Case Study: A Nanobody Against a HicB-like Antitoxin

The target is the HicB-like antitoxin of toxin-antitoxin system domain-containing protein from Burkholderia ambifaria.

Target sequence: MSTIMEFPIAIHKDDGSVYGVTVPDIPGVHSWGETIEDAIKNTGVAIASHVKTLIDLGEDAGFTCSTIEELAGKPDYAGAVWALVKVDIPVSRMTGNLKS

Starting nanobody, the first reference (each chain numbered sequentially from 1): EVQLVESGGGLVQPGGSLRLSCAASGRTSSIVFMGWFRQAPGQEREFVALINASGSRADYSDSAKGRFTISRDNAKNTVYLQMNSLKPEDTGVYFCAAMSEDTPLSFYWGQGTQVTVSS

Predicted complex (target, then binder):
Amino acid sequence: MSTIMEFPIAIHKDDGSVYGVTVPDIPGVHSWGETIEDAIKNTGVAIASHVKTLIDLGEDAGFTCSTIEELAGKPDYAGAVWALVKVDIPVSRMTGNLKS
Amino acid sequence: EVQLVESGGGLVQPGGSLRLSCAASGRTSSIVFMGWFRQAPGQEREFVALINASGSRADYSDSAKGRFTISRDNAKNTVYLQMNSLKPEDTGVYFCAAMSEDTPLSFYWGQGTQVTVSS
Repeated sequence: MSTIMEFPIAIHKDDGSVYGVTVPDIPGVHSWGETIEDAIKNTGVAIASHVKTLIDLGEDAGFTCSTIEELAGKPDYAGAVWALVKVDIPVSRMTGNLKS
Repeated sequence: EVQLVESGGGLVQPGGSLRLSCAASGRTSSIVFMGWFRQAPGQEREFVALINASGSRADYSDSAKGRFTISRDNAKNTVYLQMNSLKPEDTGVYFCAAMSEDTPLSFYWGQGTQVTVSS
């Protein structure tokens, strides 16, 4: 049994750099890529790995997923390119972790 | 408010080696990845290597693969770039960069250290 969650991700690039990625709804998850496509793919992997770690440690893996509209209005994210990343969260591993 | 200070640059002959260091200070617990970029005169700054905080992921540019190794010492908040088999094309200013959670859409940059590969 699993739940698919969609996380907004903010993609940015300084001049002469790589595409950096922040996941506003999951503090501590970041990634990068040399192309936008790689940045998106790598971020999906990073989110899945982070969630697995929380589950393995017995920690709370419940998340609130913001909308891009809510986040894009914040000054900290001015100029970001936005994407949505779907992550399959195995609910059976998280029995008792569902949030009301 | 992270500060990055590079060291280890210098003049080296083709085929030689150098080890660059980047010491981070300030709010270092917020750093999520660090690495190295370089800029030759008249060219855009280009990616060389990046490593995440745990050290579990390191990426290299095509020009660095097989010759350069990035590593980190979390106790010292320091990232290293071991550069072997250096070529004149590796000449440039090498900048340390870090992405921190406290500035989510921008990197911190060091002042740069000059690497010159010449006979």

All structures and effects described here were computed by a structure prediction model, not measured, and real binding may differ.

Trial 1. The mutations were leucine in place of Val32 in CDR1, and arginine in place of Met99 and leucine in place of Glu101, both in CDR3. In the reference, Val32 packed against target His30 and Met99 against target His12 and His30. Glu101 also met His30, and its side chain hydrogen-bonded to the backbone of target Gly28. The predicted outcome of the three mutations was a large loss of binding to the target. The model gave no reliable placement, so no new contacts can be read. One likely contributor is Leu101, whose apolar side chain cannot replace the glutamate's hydrogen bond. The starting design remained the reference.

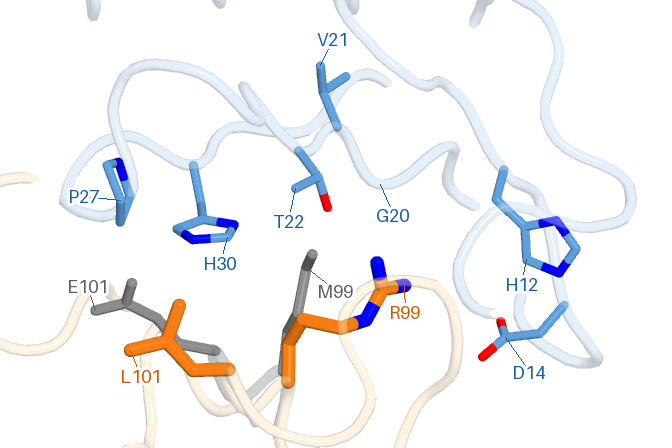
Arginine in place of Met99 and leucine in place of Glu101, with old side chains in gray, new ones in orange and target residues, including His12, Gly28's neighbor Pro27 and His30, in blue. These views use one predicted model apiece and draw its polar contacts as dashes; the text goes by what most predictions agree on, which may be fewer bonds.

Trial 2. This trial put aspartate in place of Asn52 in CDR2, aspartate in place of Leu105 in CDR3 and isoleucine in place of Phe107, also in CDR3. Asn52 had packed on target Trp32, and Leu105 on target His12, Tyr77 and Ala80. Phe107 had lain against target Val18 while its backbone hydrogen-bonded to target Asp14. Against the reference, the combination was predicted to leave a much poorer binder. The interface could not be modelled with confidence. A plausible reason is Asp105, which would bring a charge to a largely apolar contact. The reference did not change.

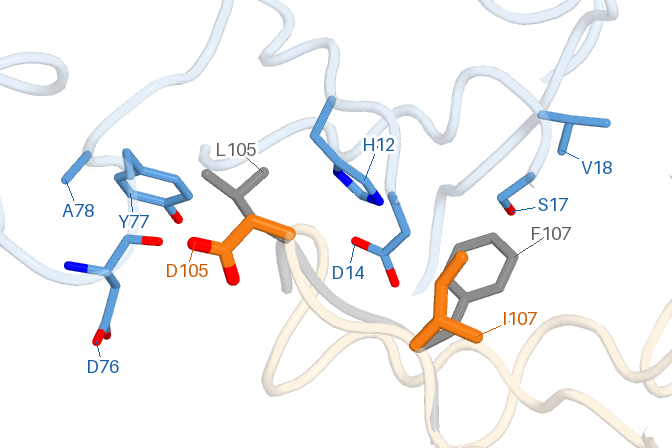
Aspartate in place of Leu105 and isoleucine in place of Phe107, overlaid on the earlier design's pose near target His12, Val18 and Tyr77.

Trial 3. Phenylalanine was placed at Asp59 in CDR2, leucine at Pro104 in CDR3 and aspartate at Leu105. Asp59 had hydrogen-bonded to target Trp32 and packed on it. Pro104 had touched target Thr22 and Tyr77, with a backbone hydrogen bond to Thr22, and Leu105 had covered His12, Tyr77 and Ala80. The predicted effect of these mutations on binding was strongly detrimental. No dependable pose emerged. Phenylalanine's side chain cannot form the hydrogen bond that Asp59 made, and Asp105 again set a charge against apolar surface; either may have contributed. The starting design stayed the reference.

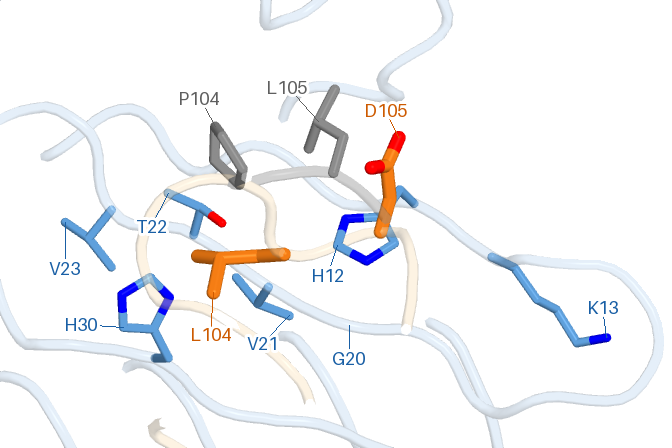
Leucine in place of Pro104 and aspartate in place of Leu105, overlaid on the earlier design's pose near target His12 and Thr22.

Trial 4. The mutations were tyrosine in place of Phe33 in CDR1, asparagine in place of Ser106 and histidine in place of Phe107, the last two in CDR3. Phe33 had packed on target Trp32, Ser106 had only grazed His12 and Asp14, and Phe107 had combined packing on Val18 with a backbone hydrogen bond to Asp14. Together the mutations probably impair binding, by the model's estimate. Tyr33 still packed on Trp32, and Asn106 remained marginal. His107 kept the backbone bond and added a side-chain hydrogen bond to Asp14, but lost Val18. The more polar histidine may suit that apolar neighbor less well. The reference was retained.

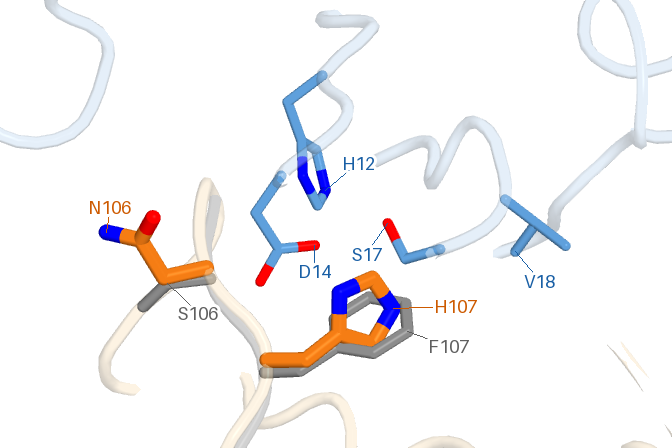
Asparagine in place of Ser106 and histidine in place of Phe107, beside target His12, Asp14 and Val18.

Trial 5. Here tyrosine replaced Phe33, asparagine replaced Glu101 and aspartate replaced Leu105. The original residues had packed on target Trp32, hydrogen-bonded to the backbone of Gly28 while touching His30, and packed on His12, Tyr77 and Ala80, respectively. The set was likely a setback, according to the prediction. The new contacts could not be assigned reliably. Asp105 is a reasonable suspect, since a charged group fits poorly where leucine met Tyr77 and Ala80, though the three mutations were not separated. The starting design was kept as the reference.

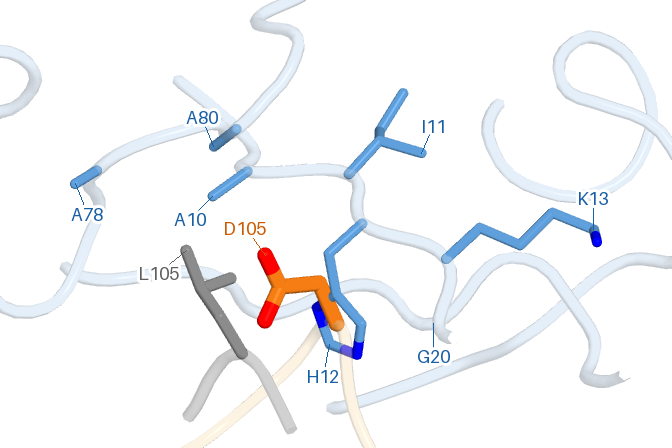
Aspartate in place of Leu105, overlaid on the earlier design's pose near target His12 and Ala80.

Trial 6. Three neighboring CDR3 contacts were altered: histidine in place of Met99, isoleucine in place of Pro104 and proline in place of Leu105. Met99 had touched target His12 and His30, Pro104 had engaged Thr22 and Tyr77, and Leu105 had packed on His12, Tyr77 and Ala80. Predicted affinity after these mutations stood below that of the reference. His99 kept only His12, Ile104 only its packing on Thr22, and Pro105 only His12. Glu101 also lost its bond to the Gly28 backbone, while Phe107 gained Ser17. The shrunken contact with Tyr77 and Ala80 probably mattered. The reference stood.

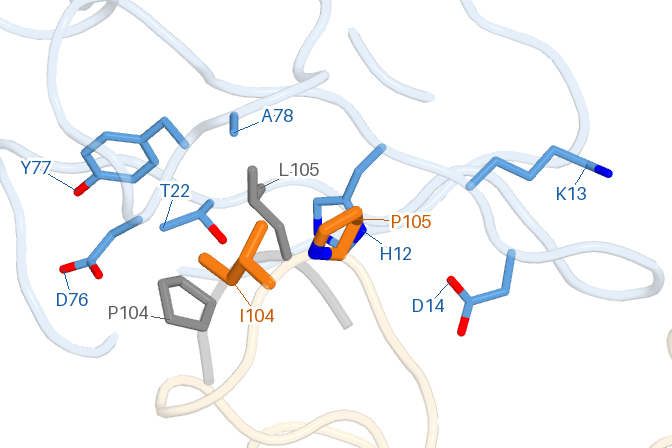
Isoleucine in place of Pro104 and proline in place of Leu105, near target His12, Thr22 and Tyr77.

Trial 7. The mutations were isoleucine in place of Val32, arginine in place of Pro104 and phenylalanine in place of Leu105. Val32 had packed on target His30, Pro104 had held Thr22 and Tyr77, and Leu105 had filled the space beside His12, Tyr77 and Ala80. The predicted outcome of the combination was a large loss of binding to the target. No trustworthy set of contacts followed. Two adjacent CDR3 residues had become much larger, one of them charged, and this may have disturbed a closely packed region. The starting design continued as the reference.

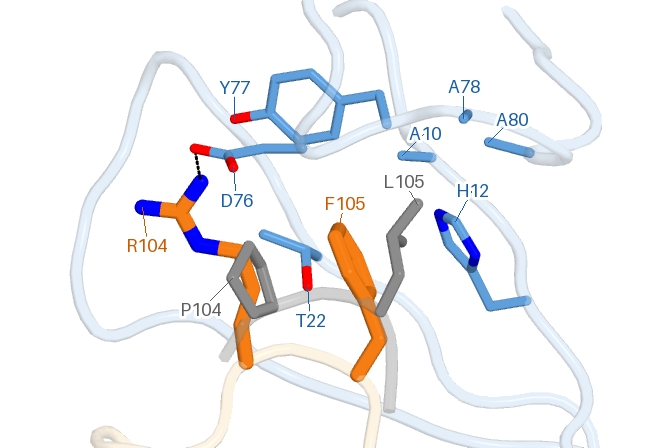
Arginine in place of Pro104 and phenylalanine in place of Leu105, near target His12, Thr22, Tyr77 and Ala80.

Trial 8. In CDR3, isoleucine took the place of Glu101, asparagine that of Leu105 and tyrosine that of Phe107. The old residues had contacted, in turn, target Gly28 and His30; His12, Tyr77 and Ala80; and Asp14 and Val18. Against the reference, the mutations were predicted to leave an essentially unchanged binder. The pose, however, was different. Ile101 now packed on Trp32, Asn105 hydrogen-bonded to Ser31 and touched Ala46, and Tyr107 made only slight contact with Gly28 and His30. The new contacts may have offset those lost, but they say little about these residues in the original pose. The reference was not replaced.

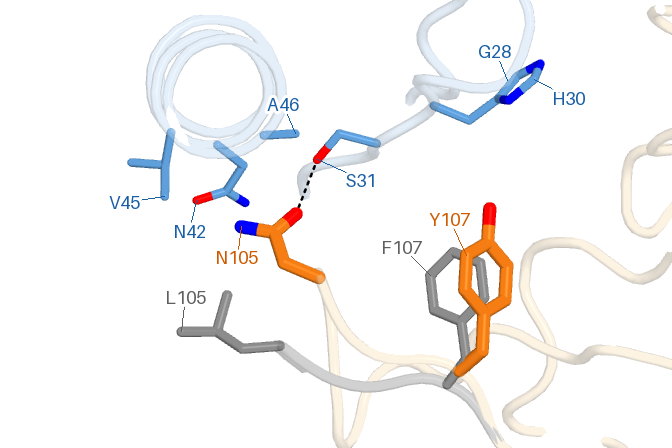
Asparagine in place of Leu105 and tyrosine in place of Phe107, with the old binder overlaid on the new pose near target His30, Ser31 and Ala46.

Trial 9. Glutamine replaced Phe33 in CDR1, while glutamate replaced Asn52 and leucine replaced Arg57 in CDR2. Phe33 and Asn52 had both packed on target Trp32. Arg57 had packed on Trp32 and Asn42, with side-chain hydrogen bonds to Ser31 and to the Trp32 backbone. The predicted effect on binding was strongly detrimental. The model could not settle on an interface. Leucine cannot make arginine's hydrogen bonds, which offers one likely reason, although two other Trp32 contacts were altered at once. The starting design remained the reference.

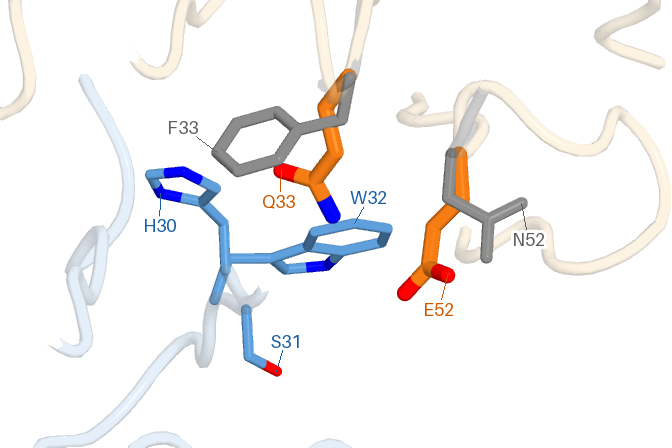
Glutamine in place of Phe33 and glutamate in place of Asn52, overlaid on the earlier design's pose near target Trp32.

Trial 10. The mutations were tyrosine in place of Asn52, phenylalanine in place of Arg57 and threonine in place of Pro104. Asn52 had packed on target Trp32, Arg57 had bonded to Ser31 and the Trp32 backbone, and Pro104 had contacted Thr22 and Tyr77. Taken together, the mutations probably impair binding severely in the model's view. Their contacts were left unresolved. Phenylalanine brings an aromatic ring near Trp32 but none of arginine's hydrogen-bonding capacity, a probable part of the loss. The reference was unchanged.

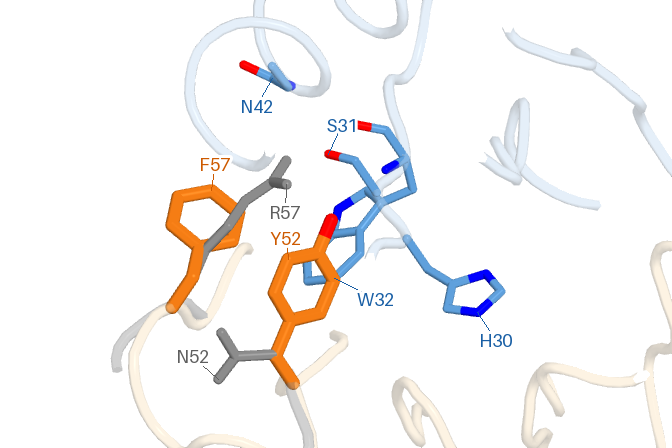
Tyrosine in place of Asn52 and phenylalanine in place of Arg57, overlaid on the earlier design's pose near target Ser31, Trp32 and Asn42.

Trial 11. Isoleucine was placed at Val32, alanine at Met99 and asparagine at Thr103 in CDR3. Val32 had packed on target His30 and Met99 on His12 and His30, whereas Thr103 had no steady target contact. This combination was likely a serious setback, as predicted. No contacts could be trusted. Alanine's much shorter side chain probably gave up most of what Met99 had covered, though that alone may not account for so large an effect. The starting design was retained as the reference.

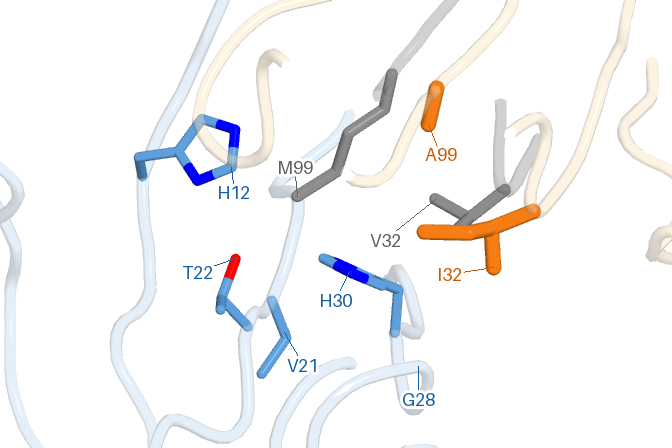
Isoleucine in place of Val32 and alanine in place of Met99, near target His12 and His30.

Trial 12. Tyrosine replaced Phe33, leucine replaced Pro104 and arginine replaced Ser106. Phe33 had packed on target Trp32, Pro104 had engaged Thr22 and Tyr77, and Ser106 had lightly touched His12 and Asp14. Predicted affinity after the three mutations stood below that of the reference. Yet Arg106 formed a salt bridge with Asp14, a side-chain hydrogen bond to the Ala78 backbone and packing on His12. Leu104 moved its backbone bond from Thr22 to His12 and touched Asp76 and Tyr77, while Tyr33 kept Trp32. Phe47 and Met99 gained Trp32, and Glu101 a hydrogen bond to His30. Against this, Leu50 lost Val18, Asn52 lost Trp32 and Arg57 lost its bond to Ser31. The contacts alone do not explain the result. The reference stayed in place.

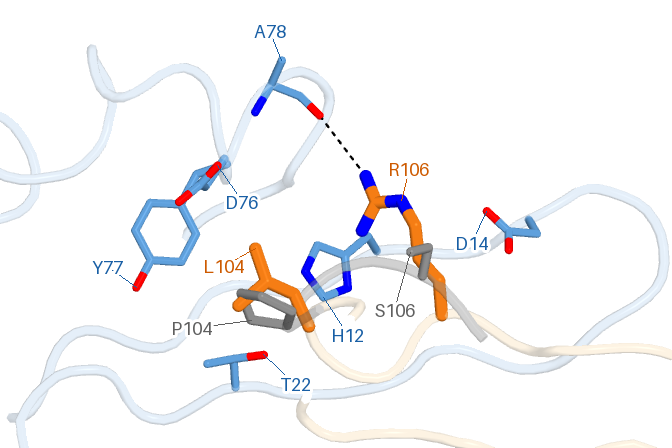
Leucine in place of Pro104 and arginine in place of Ser106, near target Asp14, Thr22 and Tyr77.

Trial 13. The mutations were lysine in place of Phe33, histidine in place of Arg57 and valine in place of Leu105. Phe33 had packed on target Trp32; Arg57 had bonded to Ser31 and the Trp32 backbone; Leu105 had packed on His12, Tyr77 and Ala80. The predicted outcome was a loss of binding to the target. The new arrangement remained uncertain. Histidine is shorter than arginine and valine smaller than leucine, so reduced reach at both positions is a plausible cause. The starting design was still the reference.

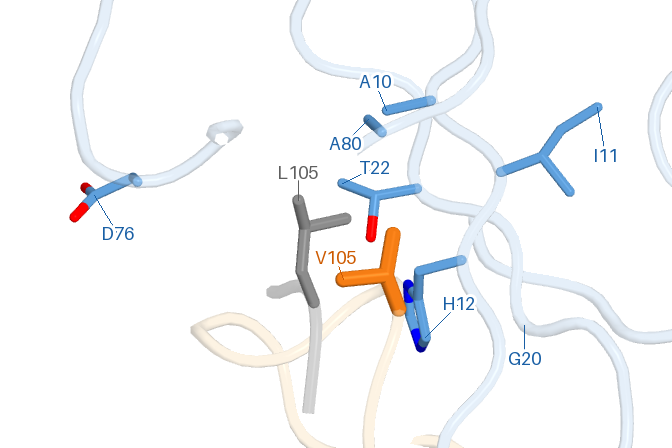
Valine in place of Leu105, overlaid on the earlier design's pose near target His12 and Ala80.

Trial 14. In CDR2, isoleucine replaced Leu50 and tyrosine replaced Asp59; in CDR3, asparagine replaced Ser106. Leu50 had packed on target Val18 and Trp32, Asp59 had hydrogen-bonded to Trp32 and packed on it, and Ser106 had brushed His12 and Asp14. Against the reference, this set was predicted to leave a much poorer binder. Its contacts could not be defined. Tyrosine is far larger than aspartate and lacks its charge, so the contact with Trp32 may have been upset. The reference did not move.

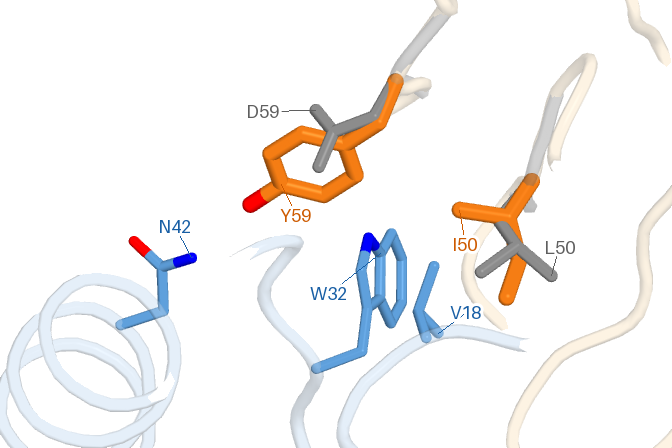
Isoleucine in place of Leu50 and tyrosine in place of Asp59, overlaid on the earlier design's pose near target Val18 and Trp32.

Trial 15. Serine took the place of Val32, leucine that of Asn52 and lysine that of Ser106. Val32 had packed on target His30, Asn52 on Trp32, and Ser106 had made slight contact with His12 and Asp14. The predicted effect of these mutations on binding was strongly detrimental. No firm pose was available to show why. Serine is smaller and more polar than valine, which may have weakened the contact with His30, but the share of each mutation is unknown. The starting design remained the reference.

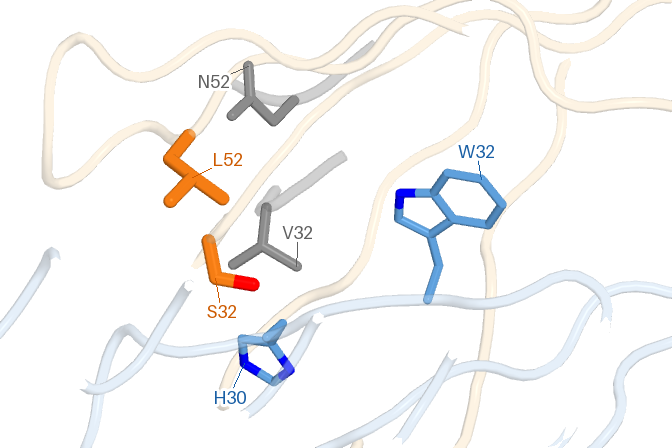
Serine in place of Val32 and leucine in place of Asn52, near target His30 and Trp32.

Trial 16. The mutations were leucine in place of Val32, tyrosine in place of Phe33 and aspartate in place of Asn52. In the reference, Val32 packed on target His30, while Phe33 and Asn52 packed on Trp32. Together they probably improve binding, by the model's estimate. Leu32 kept His30, Tyr33 touched both His30 and Trp32, and Asp52 exchanged its packing on Trp32 for a hydrogen bond to His30. Phe107 gained Ser17, but Glu101 lost Gly28 and His30, and Leu105 lost Ala80. Closer engagement of His30 by CDR1 and CDR2 is the likely reason, with credit shared among the three. All three mutations were carried forward in the new reference.

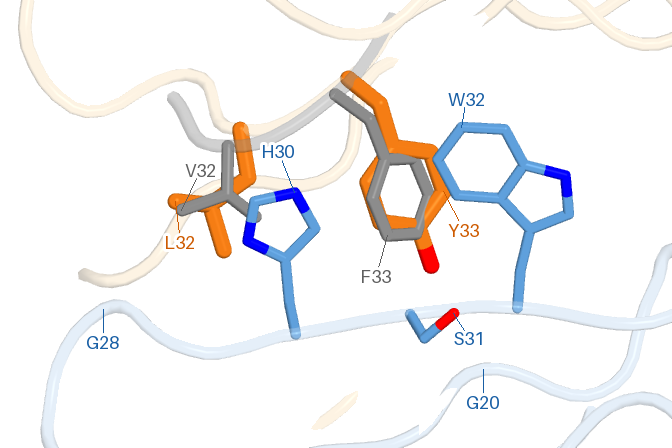
Leucine in place of Val32 and tyrosine in place of Phe33, near target His30 and Trp32.

Trial 17. Starting from the new reference, aspartate replaced Tyr33, phenylalanine replaced Leu50 and tryptophan replaced Phe107. Tyr33 had packed on target His30 and Trp32, Leu50 on Val18 and Trp32, and Phe107 on Asp14, Ser17 and Val18, with a backbone hydrogen bond to Asp14. The set was likely a severe setback, according to the prediction. Asp33 bonded to His30 but lost Trp32, and Phe50 only skimmed His30. Trp107 bonded to His12 and Asp14 and packed on Gly20, but left Val18. Met99, Pro104 and Leu105 gained His30, Tyr77 and Ala80, respectively; Phe47 lost Glu34, and Arg57 lost both its hydrogen bonds. Weaker engagement of Trp32 probably contributed. The reference from Trial 16 was kept.

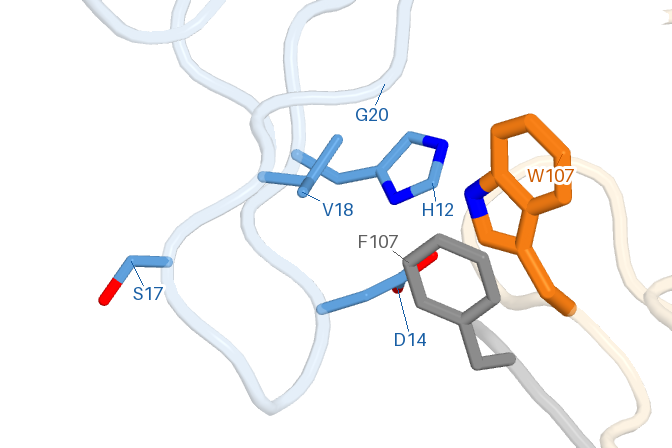
Tryptophan in place of Phe107, near target His12, Asp14, Val18 and Gly20.

Trial 18. The mutations were arginine in place of Asp52, alanine in place of Ser106 and isoleucine in place of Phe107. Asp52 had hydrogen-bonded to target His30, Ser106 had barely met His12 and Asp14, and Phe107 had contacted Asp14, Ser17 and Val18. Predicted affinity after these mutations stood far below that of the reference. The model offered no settled interface. Arginine reverses the charge at position 52, and isoleucine removes an aromatic ring at 107; either could have contributed. The reference from Trial 16 remained.

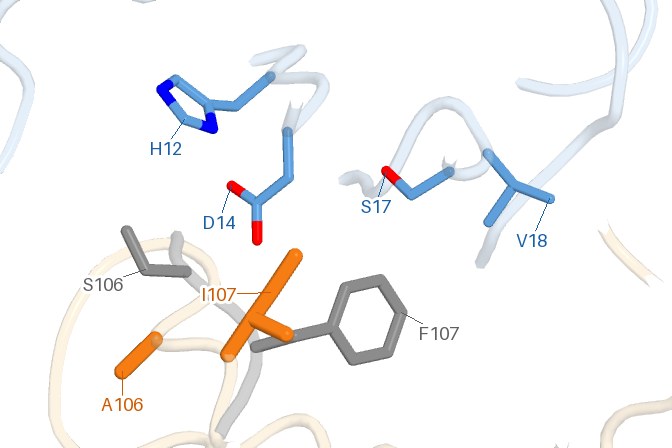
Alanine in place of Ser106 and isoleucine in place of Phe107, overlaid on the earlier design's pose near target Asp14 and Val18.

Trial 19. Leucine replaced Tyr33, arginine replaced Met99 and asparagine replaced Asp102 in CDR3. Tyr33 had packed on target His30 and Trp32, while Met99 and Asp102 had no steady target contact in this reference. The predicted outcome of the three mutations was a large gain in binding to the target. Leu33 packed on His30, Ser31 and Trp32. Arg99 hydrogen-bonded to Thr22 and His30 and packed on Gly20 and His30; Asn102 still touched nothing steadily. Glu101 regained the Gly28 backbone, Pro104 gained Tyr77 and Leu105 Ala80, while Leu50 lost Val18, Phe107 lost Ser17 and Trp109 lost its bond to Asp14. Arginine's long, polar side chain probably helped, although the mutations were not tested apart. All three joined the reference.

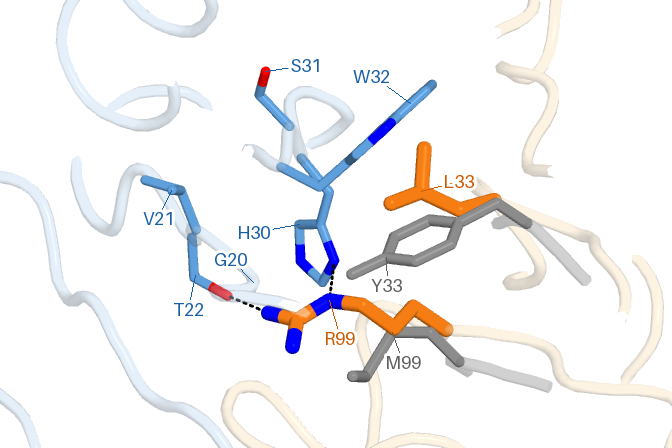
Leucine in place of Tyr33 and arginine in place of Met99, near target Thr22, His30 and Trp32.

The design from Trial 19 was the best overall, with a predicted large gain over the start. It carries Leu32, Leu33, Asp52, Arg99 and Asn102.

Final nanobody sequence: EVQLVESGGGLVQPGGSLRLSCAASGRTSSILLMGWFRQAPGQEREFVALIDASGSRADYSDSAKGRFTISRDNAKNTVYLQMNSLKPEDTGVYFCAARSENTPLSFYWGQGTQVTVSS

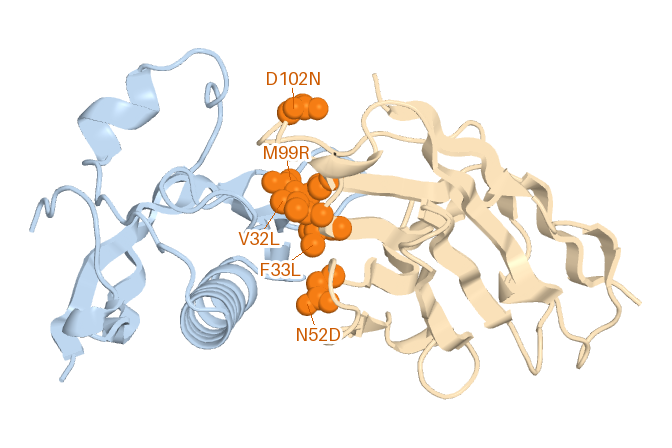
The whole final complex, with the target in pale blue, the binder in pale orange and the side chains that differ from the start as orange spheres.

What this target wants from a binder, as far as the predictions favor it, is apolar packing combined with well-placed hydrogen bonds. Around target His30 and Trp32, they favor leucine at binder positions 32 and 33. Tyrosine at 33 appeared in both better and poorer combinations, while glutamine, lysine and aspartate there accompanied losses. Arg57 and Asp59 supply hydrogen bonds at Ser31 and Trp32, and no set that replaced either one did well. Aspartate at 52 and arginine at 99 each failed in an early combination and succeeded in a later one, so their value seems to depend on their surroundings.

In CDR3, the predictions favor keeping Pro104 against Thr22 and Tyr77, Leu105 against His12, Tyr77 and Ala80, and Phe107 against Val18. Glu101 is worth keeping for its bond to the Gly28 backbone. Replacements at 101, 105 and 107 matched the reference only once, together and in a different pose. What to avoid most is an acidic residue at 105, which accompanied a loss in all three trials that included it. Substitutions at Ser106 brought no gain, even when arginine formed a salt bridge with Asp14. Since every trial changed three residues at once, these remain lessons about combinations, not proven effects of single side chains.